The target is a bacteriophage protein, or possibly one domain of it, with this sequence: MERDELADDRMAFMAGEVGCVVFELIYNGIEINKDNIVGFLEGKRKAVGNVIHKGVLRDAAEMVRKGK

Its site is a largely helical surface running through Ala12, Ala15, Gly16, Glu17, Gly19, Cys20, Val22, Phe23, Ile26 and Tyr27. Beside it lie the loop residues Gly29, Glu31 and Ile32, and the helical Ile37.

The binder is a 90-residue minibinder that meets the site with its first and fourth helices. It starts as: MSEKEEWEIIIAAFAAYLIKNIPPRPEKEKILKELEEILEKIRNGEITRKELVERLKKILEASKEKYKKYGDENILTMIKVLEKLIKQLE

Backbone model:
């Protein structure tokens, strides 16, 4: 149960990060596709300092590459 | 990326934005329920581009009324993004 709860929290964090990137793409008039979503996630990953946050962004980018 | 996959990602992004940035109010739950219904229809192949645009326009109008009532900058951001999305889909 606690393992499932931690996995659910991480998945929600990952989904939230993808959602924020999609908002940035729409707002800036950039085409929504896998390459652009992954690119923005990777750019954010390089910018954040928190190791857990970096890992979430890496896993989110991988999730998008695999077609979610 | 398929159009269905793109629409799913977009609708999920709006739901995530509302959950993350908008205080829990009755109007938020109503918009979230509409987004969930749209998402289900996309997944089932039961929605056209025209119907998607029409439903998004209704969400846009509800969001504008909410912005008038509360003046929340996060609602304004959502309105601006929604306007751009609708223009792209029309």
């Amino acid at each position: 149960m606690e393992r499932d709860e931690l996995a659910d929290d991480r998945m929600a964090f990952m989904a939230g990060e993808v959602g924020c990137v999609v908002f940035e793409l729409i707002y800036n008039g950039i085409e929504i596709n896998k390459d652009n979503i992954v690119g923005f996630l990777e750019g954010k990953r390089k910018a954040v300092g928190n190791v857990i946050h970096k890992g979430v962004l890496r896993d989110a980018a991988e999730m998008v590459r695999k077609g979610k | 990326m398929s159009e269905k996959e793109e629409w799913e990602i977009i609708i999920a992004a709006f739901a995530a934005y509302l959950i993350k940035n908008i205080p829990p109010r009755p109007e938020k739950e109503k918009i979230l329920k509409e987004l969930e219904e749209i998402l289900e229809k996309i997944r089932n192949g039961e929605i056209t581009r025209k119907e998607l645009v029409e439903r998004l326009k209704k969400i846009l109008e509800a969001s504008k009324e909410k912005y008038k009532k509360y003046g929340d900058e996060n609602i304004l951001t959502m309105i601006k993004v929604l306007e751009k999305l609708i223009k792209q889909l029309e």

All structures and binding effects here are model predictions, and experiments might show something different. Every mutation is in the binder, and each design is built from and compared with the running best, initially the starting sequence.

The first design puts valine in place of Tyr17, and the change is computed to be unfavorable. From helix 1, the tyrosine rests against the target's Phe23, whereas the valine variant cannot be placed on the target with confidence. Valine probably lacks the reach and broad face of an aromatic ring.

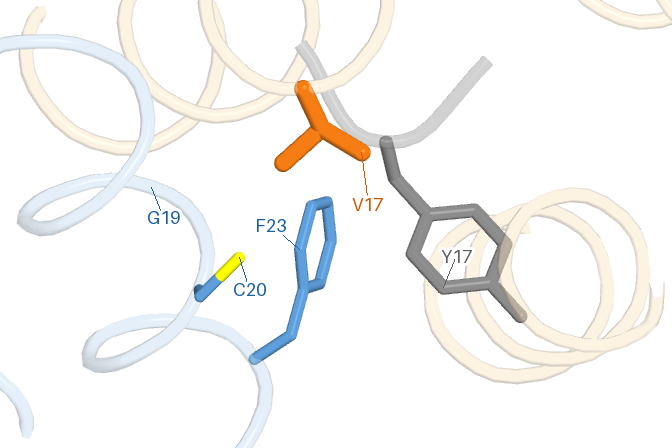
Valine in place of Tyr17 near the target's Gly19, Cys20 and Phe23, with the old side chain gray, the new one orange and target residues blue. Only one of the repeated predictions is pictured each time, with dashes for its possible hydrogen bonds; the discussion ignores those that don't recur across predictions.

Alanine in place of Tyr17 is also computed to be unfavorable, again with no reliable binding position. Alanine suits a helix much better than valine does, so the likely problem common to both is the loss of the ring against the target's Phe23.

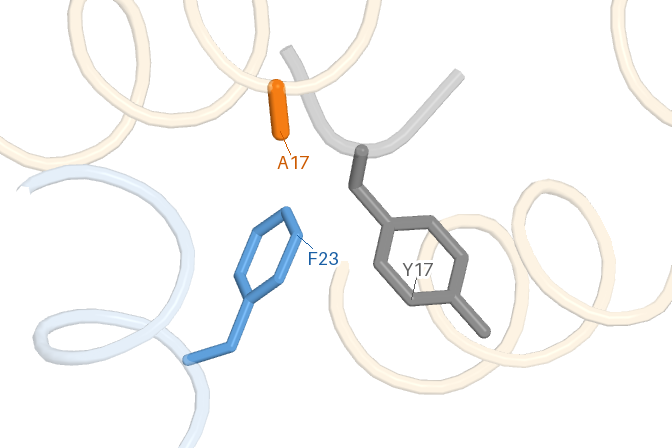
Alanine in place of Ala's predecessor Tyr17, shown with the target's Phe23.

With aspartate in place of Ala16, predicted binding is about the same. Both side chains only graze the target's Gly16, so this helix 1 position seems exposed enough to accept a charge. The starting design remains the running best.

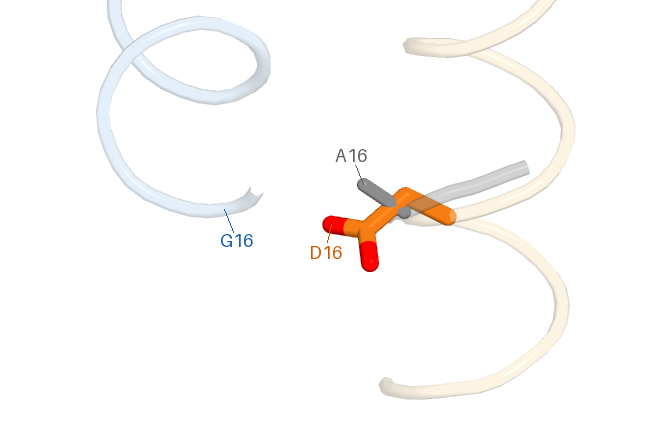
Aspartate in place of Ala16, shown with the target's Gly16.

Glutamate in place of Val81 is computed to be unfavorable. This helix 4 valine nestles against the target's Phe23, Ile26 and Tyr27, and with glutamate the arrangement of the complex becomes uncertain. A carboxylate among these side chains would give up water without finding an opposite charge, a plausible cost.

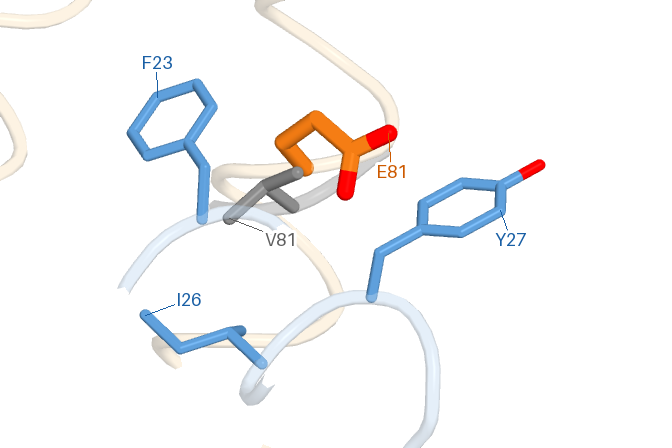
Glutamate in place of Val81, laid onto the earlier design's pose, with the target's Phe23, Ile26 and Tyr27.

The computed effect of methionine in place of Ile10 is unfavorable. The helix 1 isoleucine leans on the target's Ile32, while the variant has no dependable fit. Both residues are hydrophobic, which suggests that the compact, branched shape matters here.

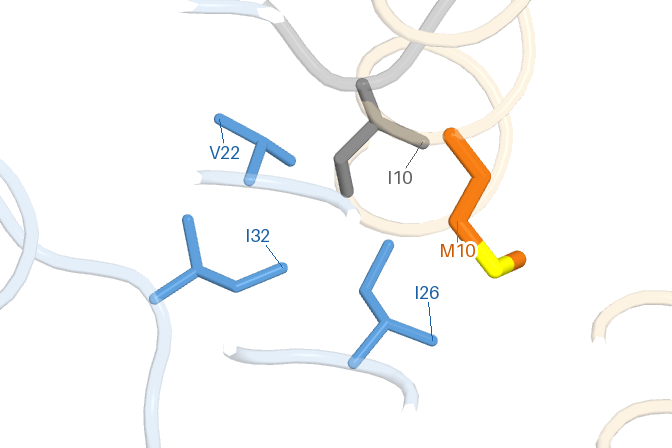
Methionine in place of Ile10, shown with the target's Val22, Ile26 and Ile32.

Tyrosine in place of Glu6 is computed to be roughly neutral. The glutamate, early in helix 1, only brushes the target's Ile32, and the tyrosine lies against it properly. An added contact need not bring a predicted gain, and the mutation is not kept.

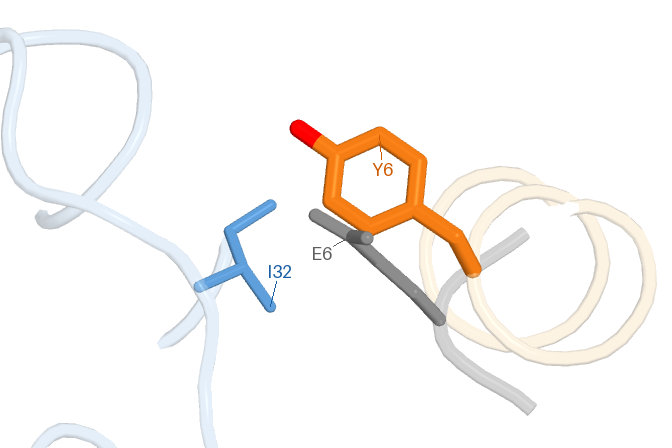
Tyrosine in place of Glu6, shown with the target's Ile32.

Leucine in place of Ala13 is computed to be unfavorable, and the binder's placement becomes doubtful. The alanine sits against the target's Gly19 and Val22. Because glycine has no side chain, helices can approach closely there, and leucine probably holds them apart.

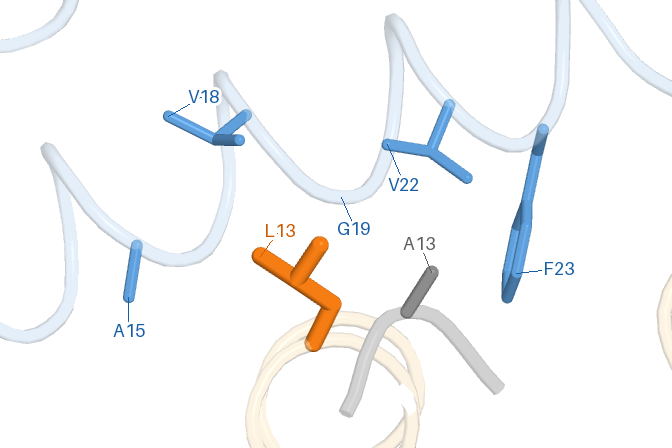
Leucine in place of Ala13, with nearby target residues including Gly19, Val22 and Phe23.

For tryptophan in place of Ala13, the computed effect is likewise unfavorable, with no trustworthy pose. An indole ring needs far more room than the methyl group that fits against the target's Gly19 and Val22. Both replacements point to a limit on size.

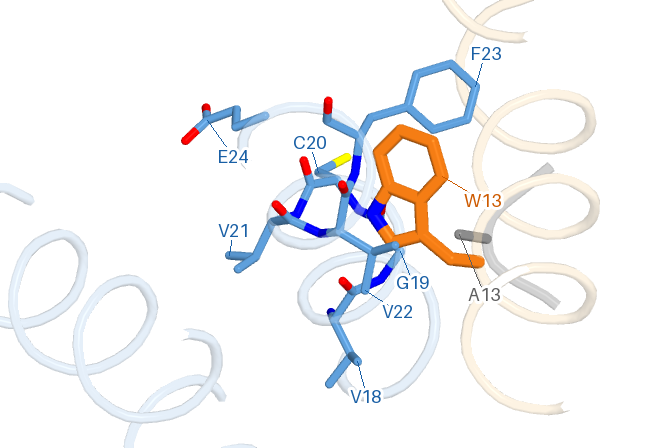
Tryptophan in place of Ala13, laid onto the earlier design's pose, with target residues including Gly19, Val22 and Phe23.

Phenylalanine in place of Glu6 is computed to be unfavorable. The glutamate's light touch on the target's Ile32 gives way to a complex that cannot be modelled confidently. Tyrosine, which differs only by a hydroxyl, is tolerated, and the contacts do not explain the difference.

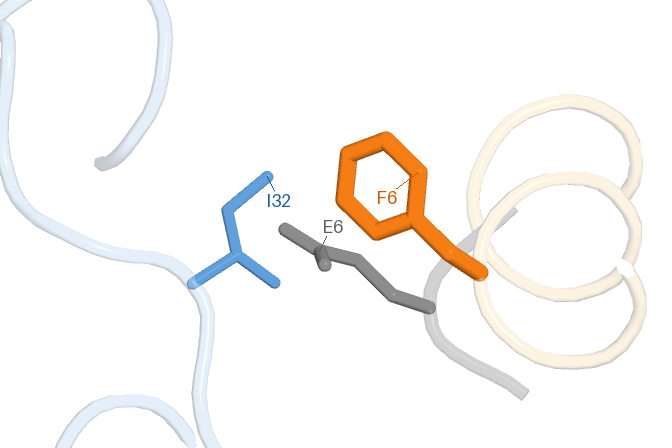
Phenylalanine in place of Glu6, shown with the target's Ile32.

Methionine in place of Glu6 leaves predicted binding essentially unchanged. It makes fuller contact with the target's Ile32 than glutamate does, and the binder's Lys84 also picks up the target's Ile26. As with tyrosine, the extra packing brings no clear return, so Glu6 stays.

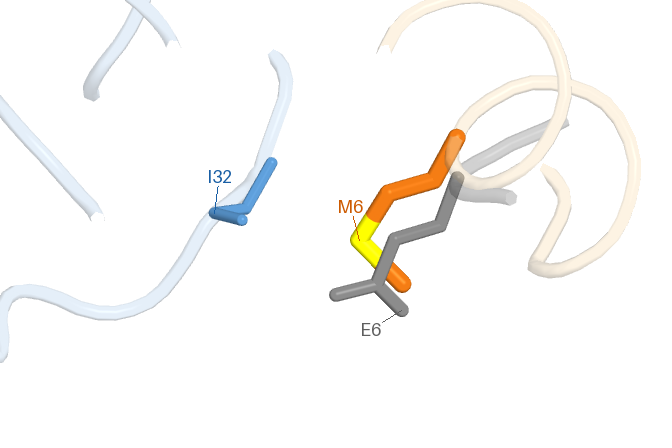
Methionine in place of Glu6, shown with the target's Ile32.

The next design, leucine in place of Ile9, is computed to make little difference. The helix 1 isoleucine presses on the target's Val22, whereas leucine only skims Val22 and Ile37. A hydrophobic residue of the same size appears acceptable, but the starting design is still the running best.

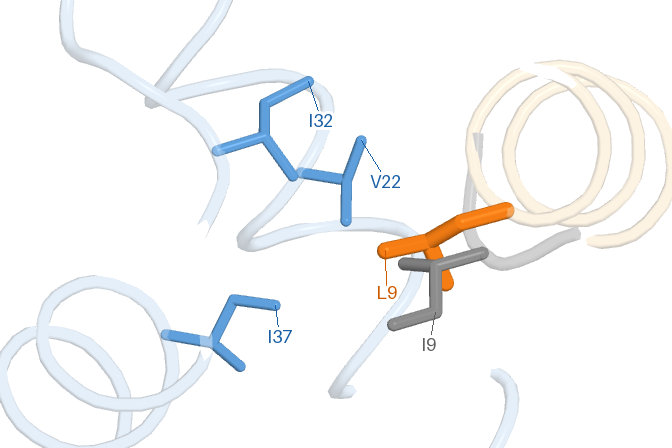
Leucine in place of Ile9, shown with the target's Val22, Ile32 and Ile37.

Arginine in place of Ile19, together with tyrosine in place of Asn21, is computed to be strongly favorable. Neither original helix 1 residue has a lasting contact with the target, nor does the new arginine, but the tyrosine settles against the target's Cys20. A ring covering this fairly nonpolar side chain could extend the interface, while arginine may suit a position away from the target. Neither mutation is tried alone, so the credit cannot be divided. Both enter the new running best.

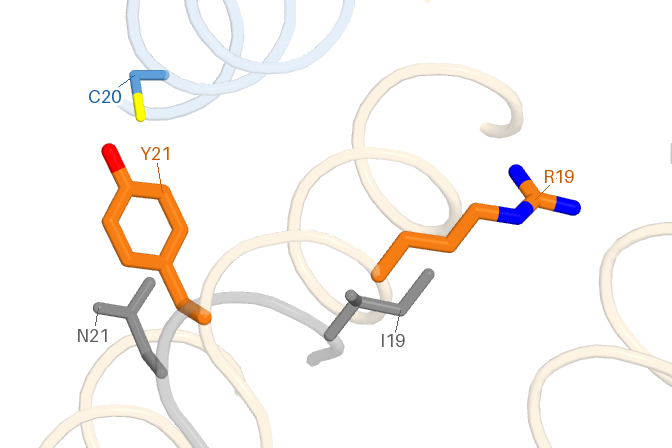
Tyrosine in place of Asn21 and arginine in place of Ile19, shown with the target's Cys20.

Methionine in place of Phe14 is computed to be strongly unfavorable. Both helix 1 side chains touch the target's Phe23, but contacts shift elsewhere. The binder's Ile9 loses the target's Val22, its Ala13 loses Phe23, and its Lys84 trades packing on Tyr27 for Ile26. The rigid ring may set the position of the surrounding interface in a way a flexible chain cannot.

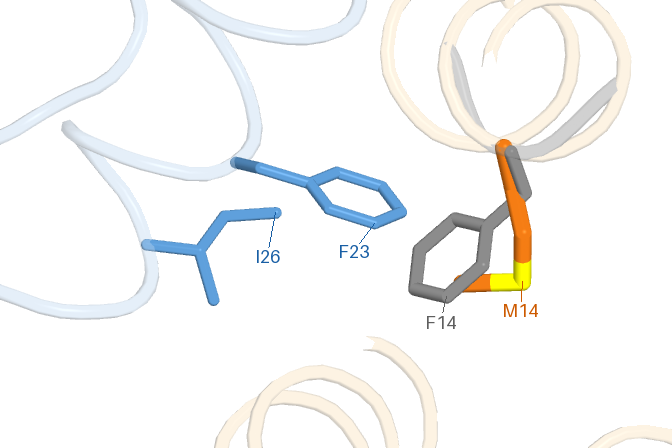
Methionine in place of Phe14, shown with the target's Phe23 and Ile26.

With tryptophan in place of Val81, the computed effect is very unfavorable, and no convincing pose emerges. The space that valine fills against the target's Phe23, Ile26 and Tyr27 is probably too small for an indole. Taken with the glutamate result, this suggests a need for a side chain that is both nonpolar and compact.

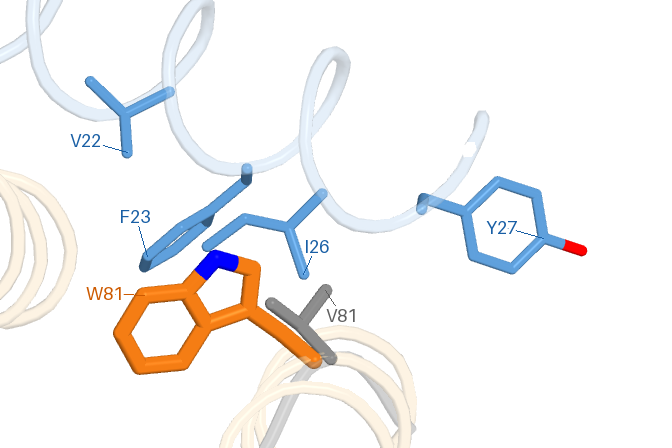
Tryptophan in place of Val81, shown with the target's Val22, Phe23, Ile26 and Tyr27.

Tyrosine in place of Lys84, combined with tryptophan in place of Leu85, is computed to be highly unfavorable. In the running best, the lysine lies along the target's Tyr27 and hydrogen bonds to its backbone, while the leucine just reaches the target's Ile26. With both rings on helix 4, the binding position is uncertain. Crowding or the loss of the hydrogen bond could be responsible, and the mutations cannot be judged separately.

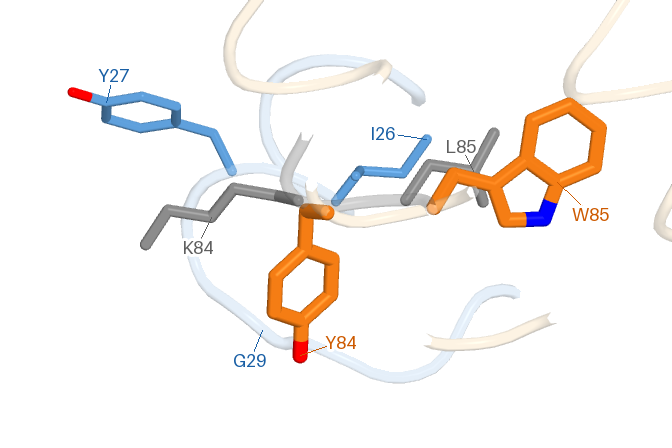
Tyrosine in place of Lys84 and tryptophan in place of Leu85, shown with the target's Ile26, Tyr27 and Gly29.

Alanine in place of Met1 is computed to be favorable and joins the running best. The methionine, in the binder's terminal loop, rests on the target's Asn33, whereas alanine only grazes Ile32. Elsewhere, the binder's Ile9 gains the target's Ile32 and its Tyr21 gains Gly16, while its Ala13 loses Phe23 and its Lys20 loses a salt bridge to Glu17. A smaller terminal residue may let helix 1 settle differently, although these mixed changes give no single explanation.

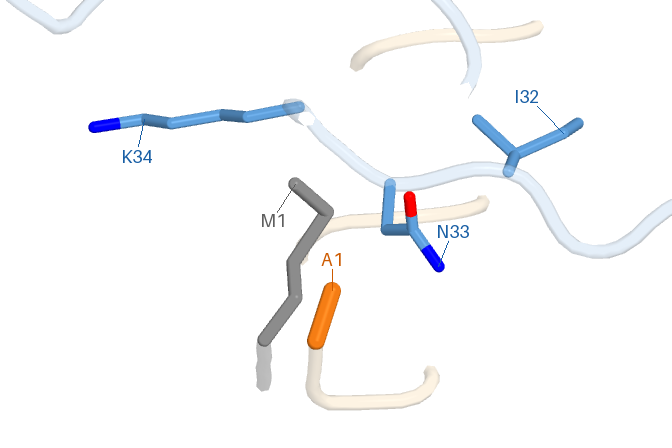
Alanine in place of Met1, shown with the target's Ile32, Asn33 and Lys34.

The design with valine in place of Lys20 is computed to be favorable and becomes the running best. The helix 1 lysine, now without its salt bridge, lies against the target's Phe13 and Gly16, and the valine instead meets Ala12 and Gly16. A short nonpolar side chain plausibly suits this flat patch better than a long, charged one.

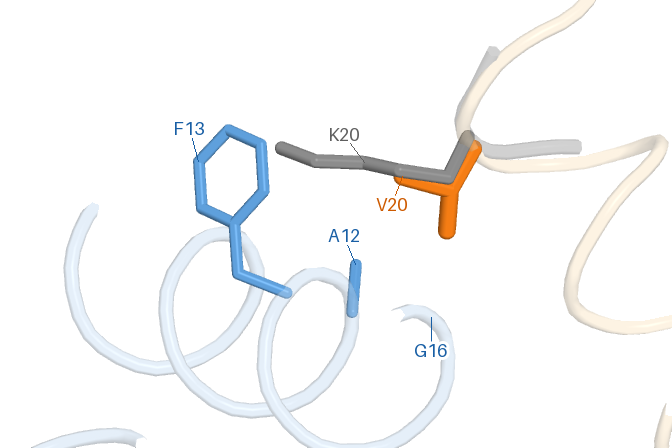
Valine in place of Lys20, shown with the target's Ala12, Phe13 and Gly16.

Methionine in place of both Ile10 and Phe14 is computed to be strongly unfavorable. Position 10 still touches the target's Ile26 and Ile32, and position 14 still touches Phe23, so the identity of the partners does not explain the loss. Each mutation is also unfavorable alone in an earlier design, consistent with a preference for more rigid shapes at both positions.

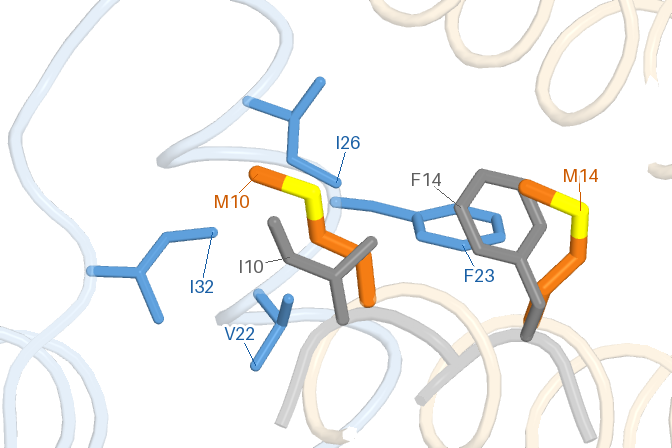
Methionine in place of Ile10 and Phe14, shown with the target's Val22, Phe23, Ile26 and Ile32.

For threonine in place of Ile9 with methionine in place of Phe14, the computed effect is again strongly unfavorable. The smaller, more polar threonine keeps the target's Ile32 but loses Val22, and the methionine stays on Phe23. Since the mutation at position 14 is very costly alone in an earlier design, threonine's share is unknown.

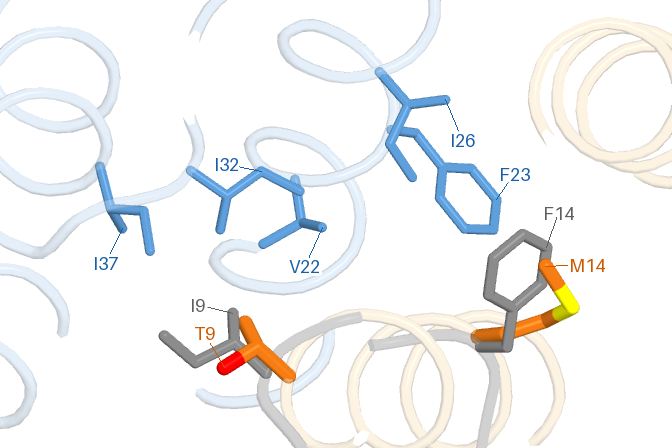
Threonine in place of Ile9 and methionine in place of Phe14, shown with target residues including Val22, Phe23 and Ile32.

The best design overall carries alanine in place of Met1, arginine in place of Ile19, valine in place of Lys20 and tyrosine in place of Asn21. It is predicted to bind far better than the start, with a confidently modelled interface. Its sequence is: ASEKEEWEIIIAAFAAYLRVYIPPRPEKEKILKELEEILEKIRNGEITRKELVERLKKILEASKEKYKKYGDENILTMIKVLEKLIKQLE

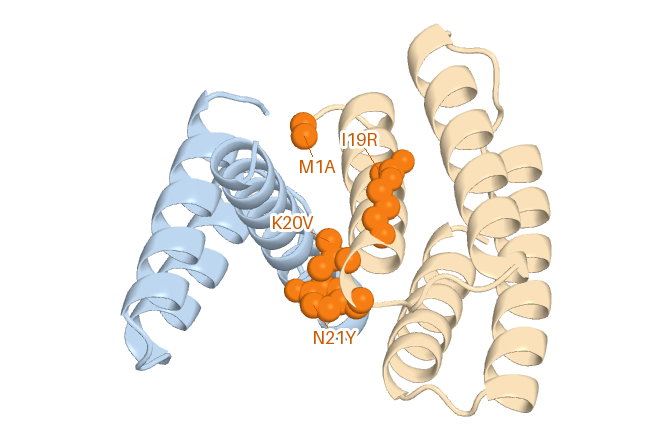
The whole final complex, with the target pale blue, the binder pale orange and the side chains that differ from the start as orange spheres.

For this target, the predictions favor a closely fitted, mostly nonpolar interface centered on its Phe23. That ring is met by the binder's aromatic Phe14 and Tyr17, by a compact Val81 that also reaches the target's Ile26, and by Met78, which is never varied. Binder position 13 is best kept as small as alanine against the target's Gly19 and Val22. Branched hydrophobic residues at positions 9 and 10 cover the target's Val22, Ile26 and Ile32, with leucine tolerated at 9.

At the edges, the predictions favor valine at binder position 20 over the target's Ala12 and Gly16, tyrosine at 21 over Gly16 and Cys20 (tested only together with Arg19), and alanine at position 1. On helix 4, Lys84 lies on the target's Tyr27, and the untested Gln88 hydrogen bonds to the backbone of Ile26. The binder's Glu6 sits near the target's like-charged Glu31, yet none of the replacements tried there helps.

The predictions argue against bulk at binder position 13, glutamate or tryptophan at 81, small residues at 17, methionine at 10 or 14, phenylalanine at 6, and a pair of large rings at 84 and 85. They favor preserving the shapes at the center of the interface and seeking gains around its rim.